The target is the Zf-HC2 domain-containing protein from the Terrabacteria group, possibly one domain of a longer chain.

Target sequence: MSCQEVVELLSAYLDGELDPFTLERVEAHLAGCDGCTMVLEEFRETIRLSGGLTVEQVDETQRRTLLEAFRNWRAGS
Starting binder: QNREELEEVAREIAVDIIERQLERLAEAAGGEGREVIEALIEFFKSMVESSAESAAEVPEALKEILALL

In silico complex, binder last:
Amino acid sequence: MSCQEVVELLSAYLDGELDPFTLERVEAHLAGCDGCTMVLEEFRETIRLSGGLTVEQVDETQRRTLLEAFRNWRAGS
Amino acid sequence: QNREELEEVAREIAVDIIERQLERLAEAAGGEGREVIEALIEFFKSMVESSAESAAEVPEALKEILALL
């Protein structure tokens, strides 16, 4: 498998959605490829960060703050 | 060149990971909460487009937005 093919499968790999044949091939590639292993760890961190968000963090009070921040971001871009 | 293409693919997948998580949160929130999270998605994607060059920088864009809250 190519590095690009493996990277494209890593999100499904992390979600446990790969069939057993594909899973074995991906794991074999990761064992021999530091680049793809580093990308895998970057995806794990991304999932950890985004998976920690809760509905309470984005309630009505945060809506006004967020929209103001986005408006200021667009004006300064 | 091949490495640059790999980083671009990885970056787009990291964006998809975060967007899926935020869409899940929007469904759970419903109503006005959905609107807030949809704005967060727009802000996140705008910041990634302008500043993130690798998969590692994608979650940092989200962290910066959350720090403003």

Nobody has tested any of this at the bench: the structures, and every effect on binding described here, are computed by a model.

The first step makes two replacements on the binder's helix 2, E32H and L40Y. Our calculations indicate that the pair strongly disfavors complex formation with the target, so the starting design stays the incumbent. In it, E32 lies against the target's E60, a like charge, while L40 rests on the target's L66. With both replaced, the model no longer places the complex reliably, so there are no new contacts to read and no way to say which replacement does the harm.

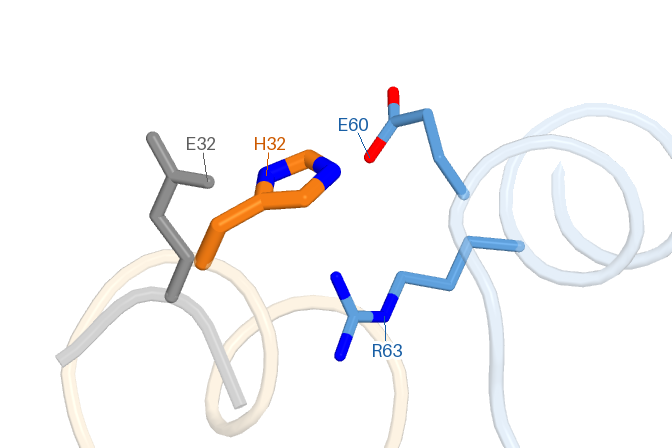
E32H on the binder, with the target's E60 and R63; the old side chain is gray, the new one orange and the target's residues blue. Dashes in these pictures mark polar contacts in a single prediction; the text follows the consensus of the predictions, so the two can differ.

The next step combines V9I and I17V on helix 1 with E32Q on helix 2. The trio is worth a look, because it impairs predicted binding to the target, and the incumbent stays. I9 keeps V9's contact with the target's Q4, and Q32 only grazes E60. The clearest change is at position 17: I17 reaches the target's S11, F43, T46 and I47, but V17 keeps only I47. The shorter side chain probably fills that greasy spot less well, though the three replacements aren't separated.

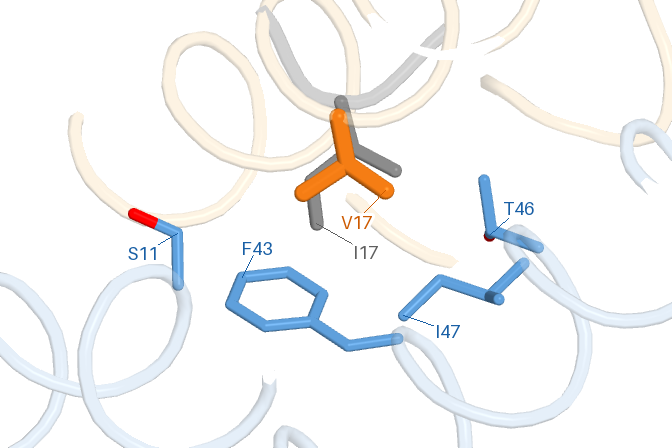
I17V on the binder, with the target's S11, F43, T46 and I47.

Now M47F on helix 2 and A56I on helix 3. The binder bearing both is predicted to engage the target less tightly than the incumbent does, so neither is kept. Both positions hold their old partners, F47 on the target's W73 and I56 on its E42. Elsewhere, the binder's I17 loses T46, its E42 loses F70 and its F43 loses L66. Bulkier side chains may have shifted the fit, but the contacts don't say which one is responsible.

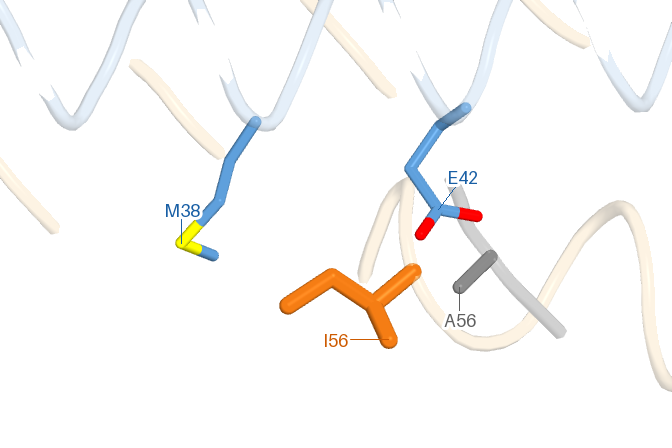
A56I on the binder, with the target's M38 and E42.

This step pairs F43W on helix 2 with L69N in the loop at the binder's C-terminal end. According to the prediction, the pair makes the binder worse at holding the target, and the incumbent stands. W43 still covers the target's A69, F70 and W73 but gives up L66. N69 merely brushes T65, where L69 had touched both T65 and L66. The binder's E42 gains a salt bridge to the target's R74, while its E35 loses one to R63. Polar N is probably a poor match for L66, but the effect of W43 can't be isolated.

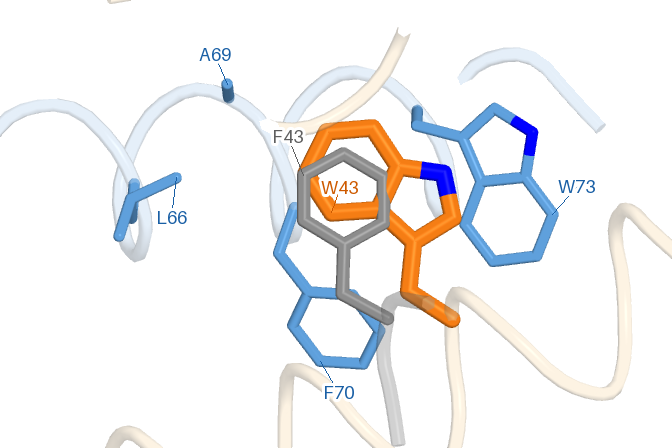
F43W on the binder, with the target's L66, A69, F70 and W73.

M47R comes next, a single replacement on helix 2. Our calculations indicate that it disfavors complex formation with the target, so M47 stays in the incumbent. R47 still touches the target's W73, as M47 did, but the binder's F43 loses L66 and A69, and the salt bridge from its E35 to the target's R63 disappears. A likely reason is that a charged side chain suits this largely hydrophobic patch less well than methionine.

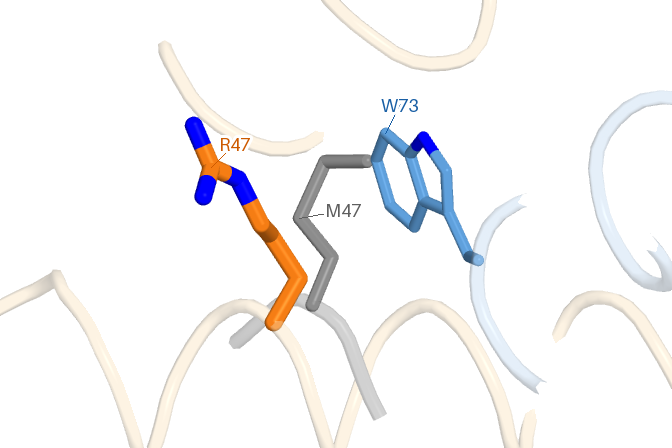
M47R on the binder, with the target's W73.

F43A, also alone, cuts the phenylalanine of helix 2 back to a methyl group. It is worth a look, because it impairs predicted binding to the target; the incumbent keeps F43. That ring lies against the target's L66, A69, F70 and W73. With alanine, the model finds no dependable arrangement, so the new contacts can't be described. The simplest inference is that too much hydrophobic surface is lost.

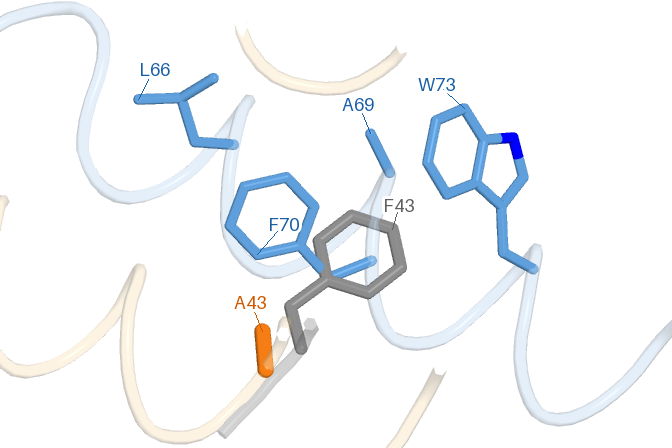
F43A on the binder, with the target's L66, A69, F70 and W73.

Two replacements near the start of helix 2 follow, G33Q and V36T. The binder bearing them is predicted to engage the target more tightly than the incumbent does, and both are carried forward. G33 has no steady contact with the target, whereas the side chain of Q33 hydrogen-bonds to the backbone of the target's V55 and also touches V55 and D59. T36 keeps V36's contacts with V58 and R63. The new polar contact at Q33 is a plausible source of the gain, though the two aren't tested apart.

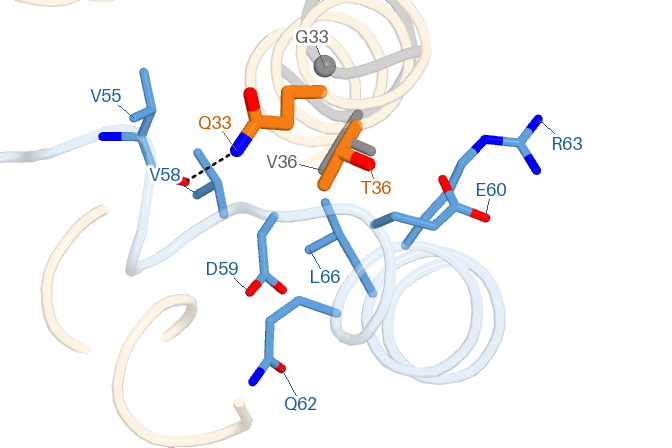
G33Q and V36T on the binder, with the target's V55, V58, D59, E60, Q62, R63 and L66.

On that new incumbent, the next step makes A39L and F43M on helix 2 and P59V on helix 3. According to the prediction, the trio makes the binder no better or worse at holding the target, so it isn't kept. L39 adds the target's L66 to A39's contact with L67. M43 keeps A69 and F70 but drops W73, and V59 swaps faint contacts with T46 and L49 for one with E45. A gain at 39 may be offsetting a loss at 43, but this step can't show that.

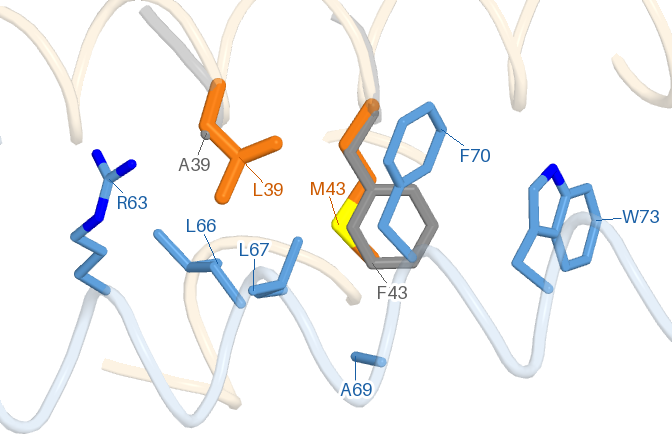
A39L and F43M on the binder, with the target's R63, L66, L67, A69, F70 and W73.

Next, helix 3 receives A55S and L68H. Our calculations indicate that together they disfavor complex formation with the target, and the incumbent remains. S55 gains a hydrogen bond to the target's E42, and H68 still touches A69 as L68 did. Away from those sites, the binder's I17 loses T46, its E35 loses the salt bridge to R63 and its L69 loses T65. The local contacts don't explain the result; the lost ones might.

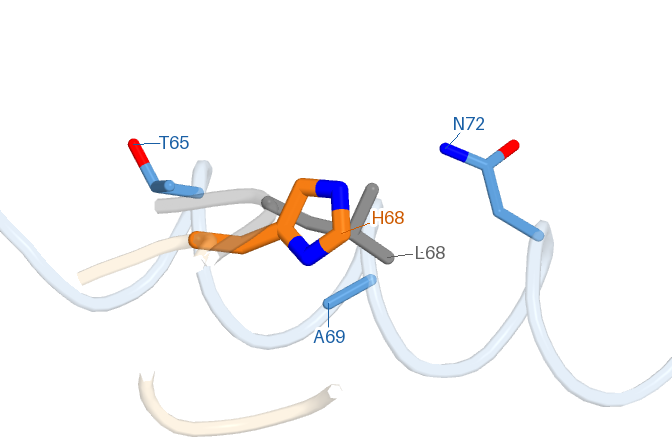
L68H on the binder, with the target's T65, A69 and N72.

A14V and L22A are both on helix 1. The pair is worth a look, because it severely impairs predicted binding to the target, so neither enters the incumbent. A14 sits lightly near the target's F43 and T46, and L22 near its L53. The model gives no trustworthy placement afterwards. V14 may be too bulky where alanine fits closely, and A22 removes hydrophobic bulk, but the blame can't be divided.

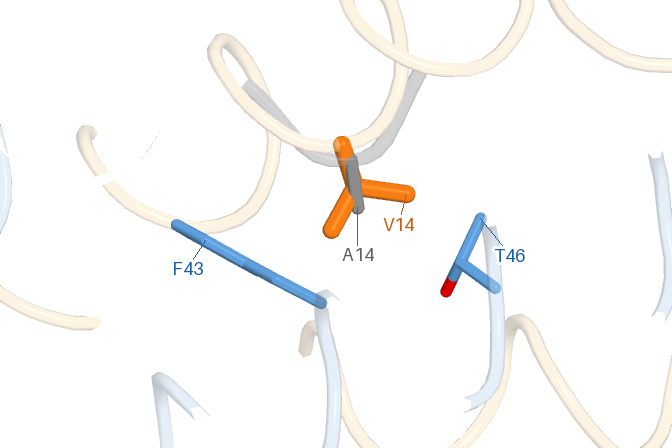
A14V on the binder, with the target's F43 and T46.

This step takes I17P and L22F on helix 1 with T36V on helix 2, the last restoring the starting residue. The binder bearing all three is predicted to engage the target far less tightly than the incumbent does, and none is kept. I17 contacts the target's F43, T46 and I47, L22 lightly meets L53, and T36 touches V58 and R63. No reliable pose survives. Proline inside a helix is the natural suspect because it disrupts helical hydrogen bonding, but the step doesn't isolate it.

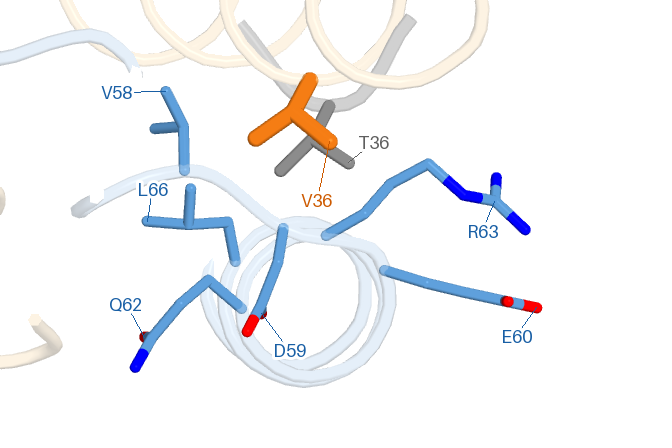
T36V on the binder, with the target's V58, D59, E60, Q62, R63 and L66.

A39L now returns by itself on helix 2. According to the prediction, it makes the binder no better or worse at holding the target, so A39 stays. L39 extends the contact from the target's L67 to L66 and F70 as well. Meanwhile, the binder's S46 trades its contact with W73 for a hydrogen bond to it, and L69 loses T65. The added hydrophobic cover brings no clear benefit in this background.

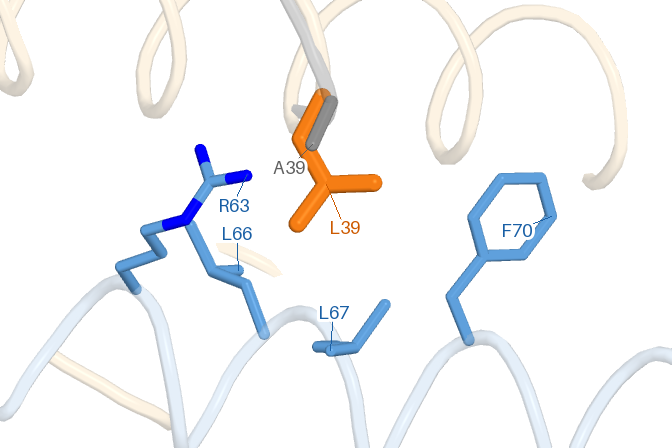
A39L on the binder, with the target's R63, L66, L67 and F70.

The pair here is A10D on helix 1 and E42Q on helix 2. Our calculations indicate that it strongly disfavors complex formation with the target, and the incumbent is unchanged. A10 nestles against the target's V39 and F43, while the binder's E42 lies on F70. The model can't settle on a pose for the altered binder. A negative charge among hydrophobic residues at position 10 is a likely problem, but E42Q may contribute.

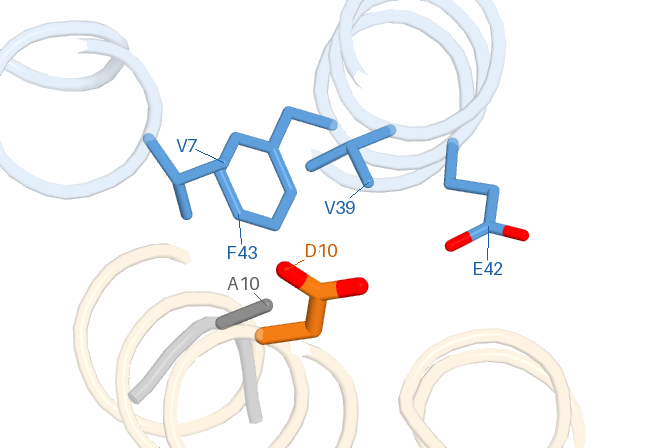
A10D on the binder, with the target's V7, V39, E42 and F43.

L69E is a lone replacement in the C-terminal loop. It is worth a look, because it impairs predicted binding to the target, and L69 is retained. L69 touches the target's Q62, T65 and L66; E69 makes no steady contact at all. The binder's E35 also loses its salt bridge to R63, and its E42 loses F70. A charged side chain probably has little to gain beside L66.

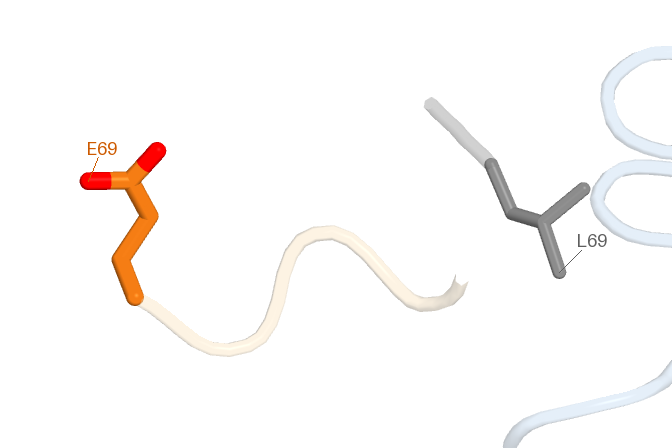
L69E, with the old binder laid onto the new pose; no target residue is close enough to be drawn.

Back on helix 1, the step is I18A with Q21E. The binder bearing both is predicted to engage the target more tightly than the incumbent does, and both are carried forward. A18 has only slight contact with the target's T46 and S50, less than I18 had with T46. E21 keeps S50 but drops G51. The binder's L22 gains S50 and the backbone of its A56 hydrogen-bonds to E42, yet E35 loses its salt bridge to R63. This mixture doesn't clearly explain the gain.

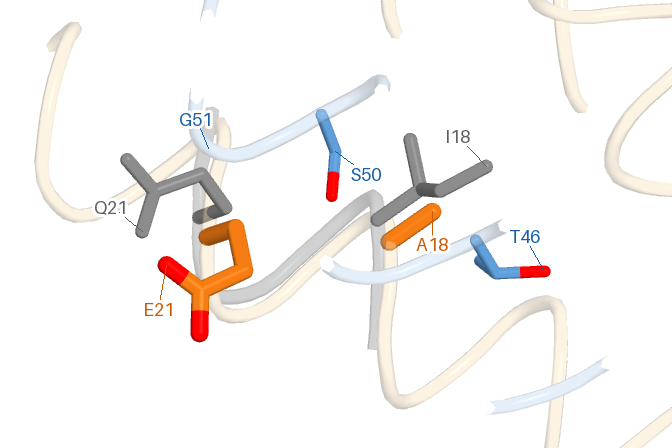
I18A and Q21E on the binder, with the target's T46, S50 and G51.

A39L is tried once more, now beside A18 and E21. According to the prediction, it makes the binder better at holding the target, and this time it stays. A39 grazes the target's L67 and F70; L39 rests firmly on L66, L67 and F70, and the binder's L69 regains L66. Covering hydrophobic residues with leucine is sensible chemistry, but similar contacts brought no gain earlier, so its value seems to depend on the background.

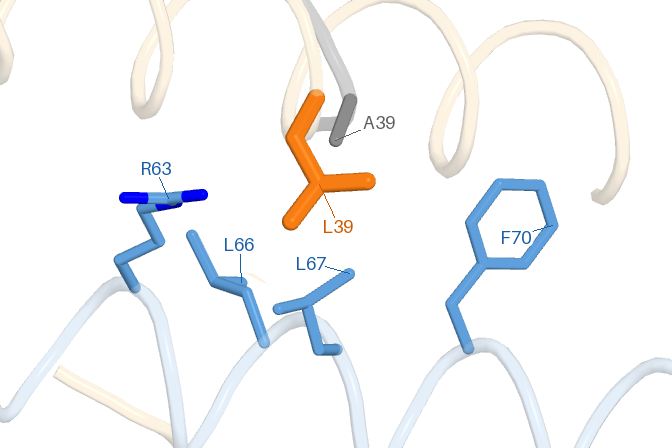
A39L on the binder, with the target's R63, L66, L67 and F70.

F43M then goes in alone on helix 2, with L39 already present. Our calculations indicate that it disfavors complex formation with the target, so F43 remains. M43 holds the target's A69 and F70 but loses W73, the same loss seen when it came with A39L and P59V. The likely reason is that flexible methionine replaces an aromatic ring beside an aromatic partner.

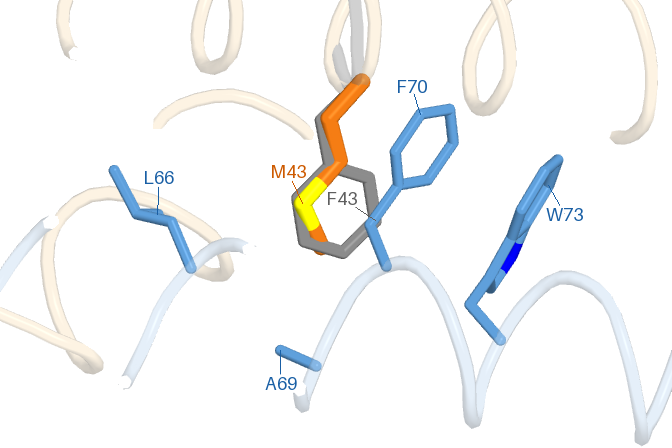
F43M on the binder, with the target's L66, A69, F70 and W73.

Another step brings E27R, near the end of helix 1, together with E32S and S51E on helix 2. The trio is worth a look, because it improves predicted binding to the target, and all three are carried forward. Position 27 has no steady target contact before or after. S32 removes a like charge near the target's E60, and E51 gains both a hydrogen bond and a contact with W73. Either change could help, but the step doesn't separate them.

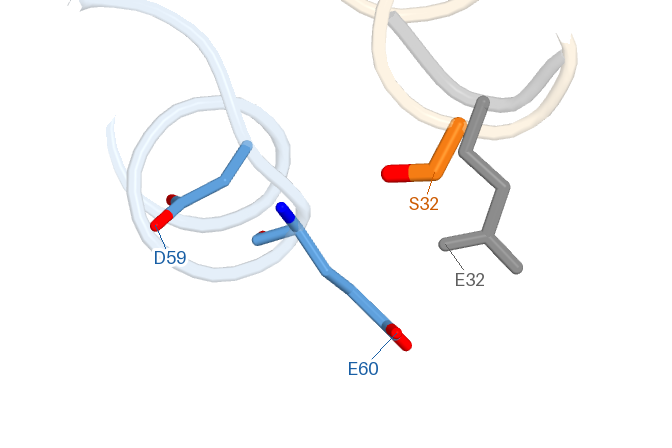
E32S on the binder, with the target's D59 and E60.

That last binder is the overall best, predicted to be far better than the start. It carries I18A, Q21E, E27R, E32S, G33Q, V36T, A39L and S51E.

Final binder: QNREELEEVAREIAVDIAERELERLARAAGGSQRETIELLIEFFKSMVESEAESAAEVPEALKEILALL

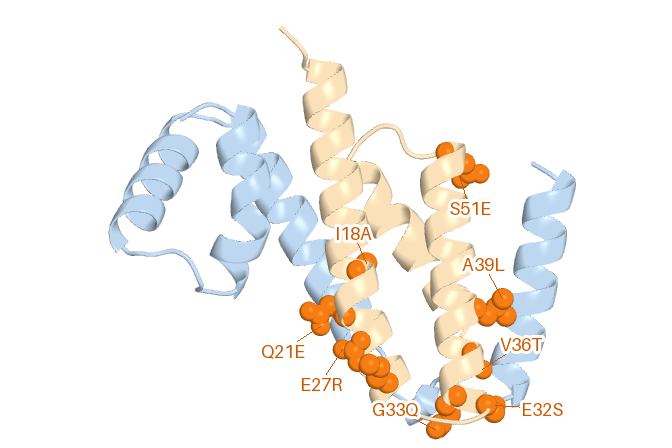
The whole final complex, with the target in pale blue, the binder in pale orange and the side chains that differ from the start as orange spheres.

So what does this target want? On the binder's helix 1, the predictions favor a hydrophobic face: L6, I13, I17 and L25 supply bulk, A10 and A14 stay small, and R20 pairs with the target's D15. Shortening I17 or putting proline there appears only in losing combinations, as do A10D and A14V, so those warnings are reasonable but not isolated.

Helix 2 carries the clearest lesson. Position 43 wants phenylalanine against the target's A69, F70 and W73: alanine and methionine each lose when tested alone, and tryptophan loses in company. Keep M47 rather than arginine. Leucine at 39 helps only in the later background. Polar side chains suit the edge, with Q33 reaching the backbone of V55 and E51 meeting W73, although both arrived with other replacements. Near the target's E60, a small neutral residue at 32 looks preferable to glutamate, but E32Q sat in a losing trio, so losing the charge is no guarantee.

At the C-terminal end, keep L69 hydrophobic; glutamate loses there on its own. The salt bridge between the binder's E35 and the target's R63 is present in the final model, but it vanished in one winning step as well as several losing ones, so treat it as helpful at most. Above all, avoid placing charge against the hydrophobic patches or trimming the large side chains that cover them.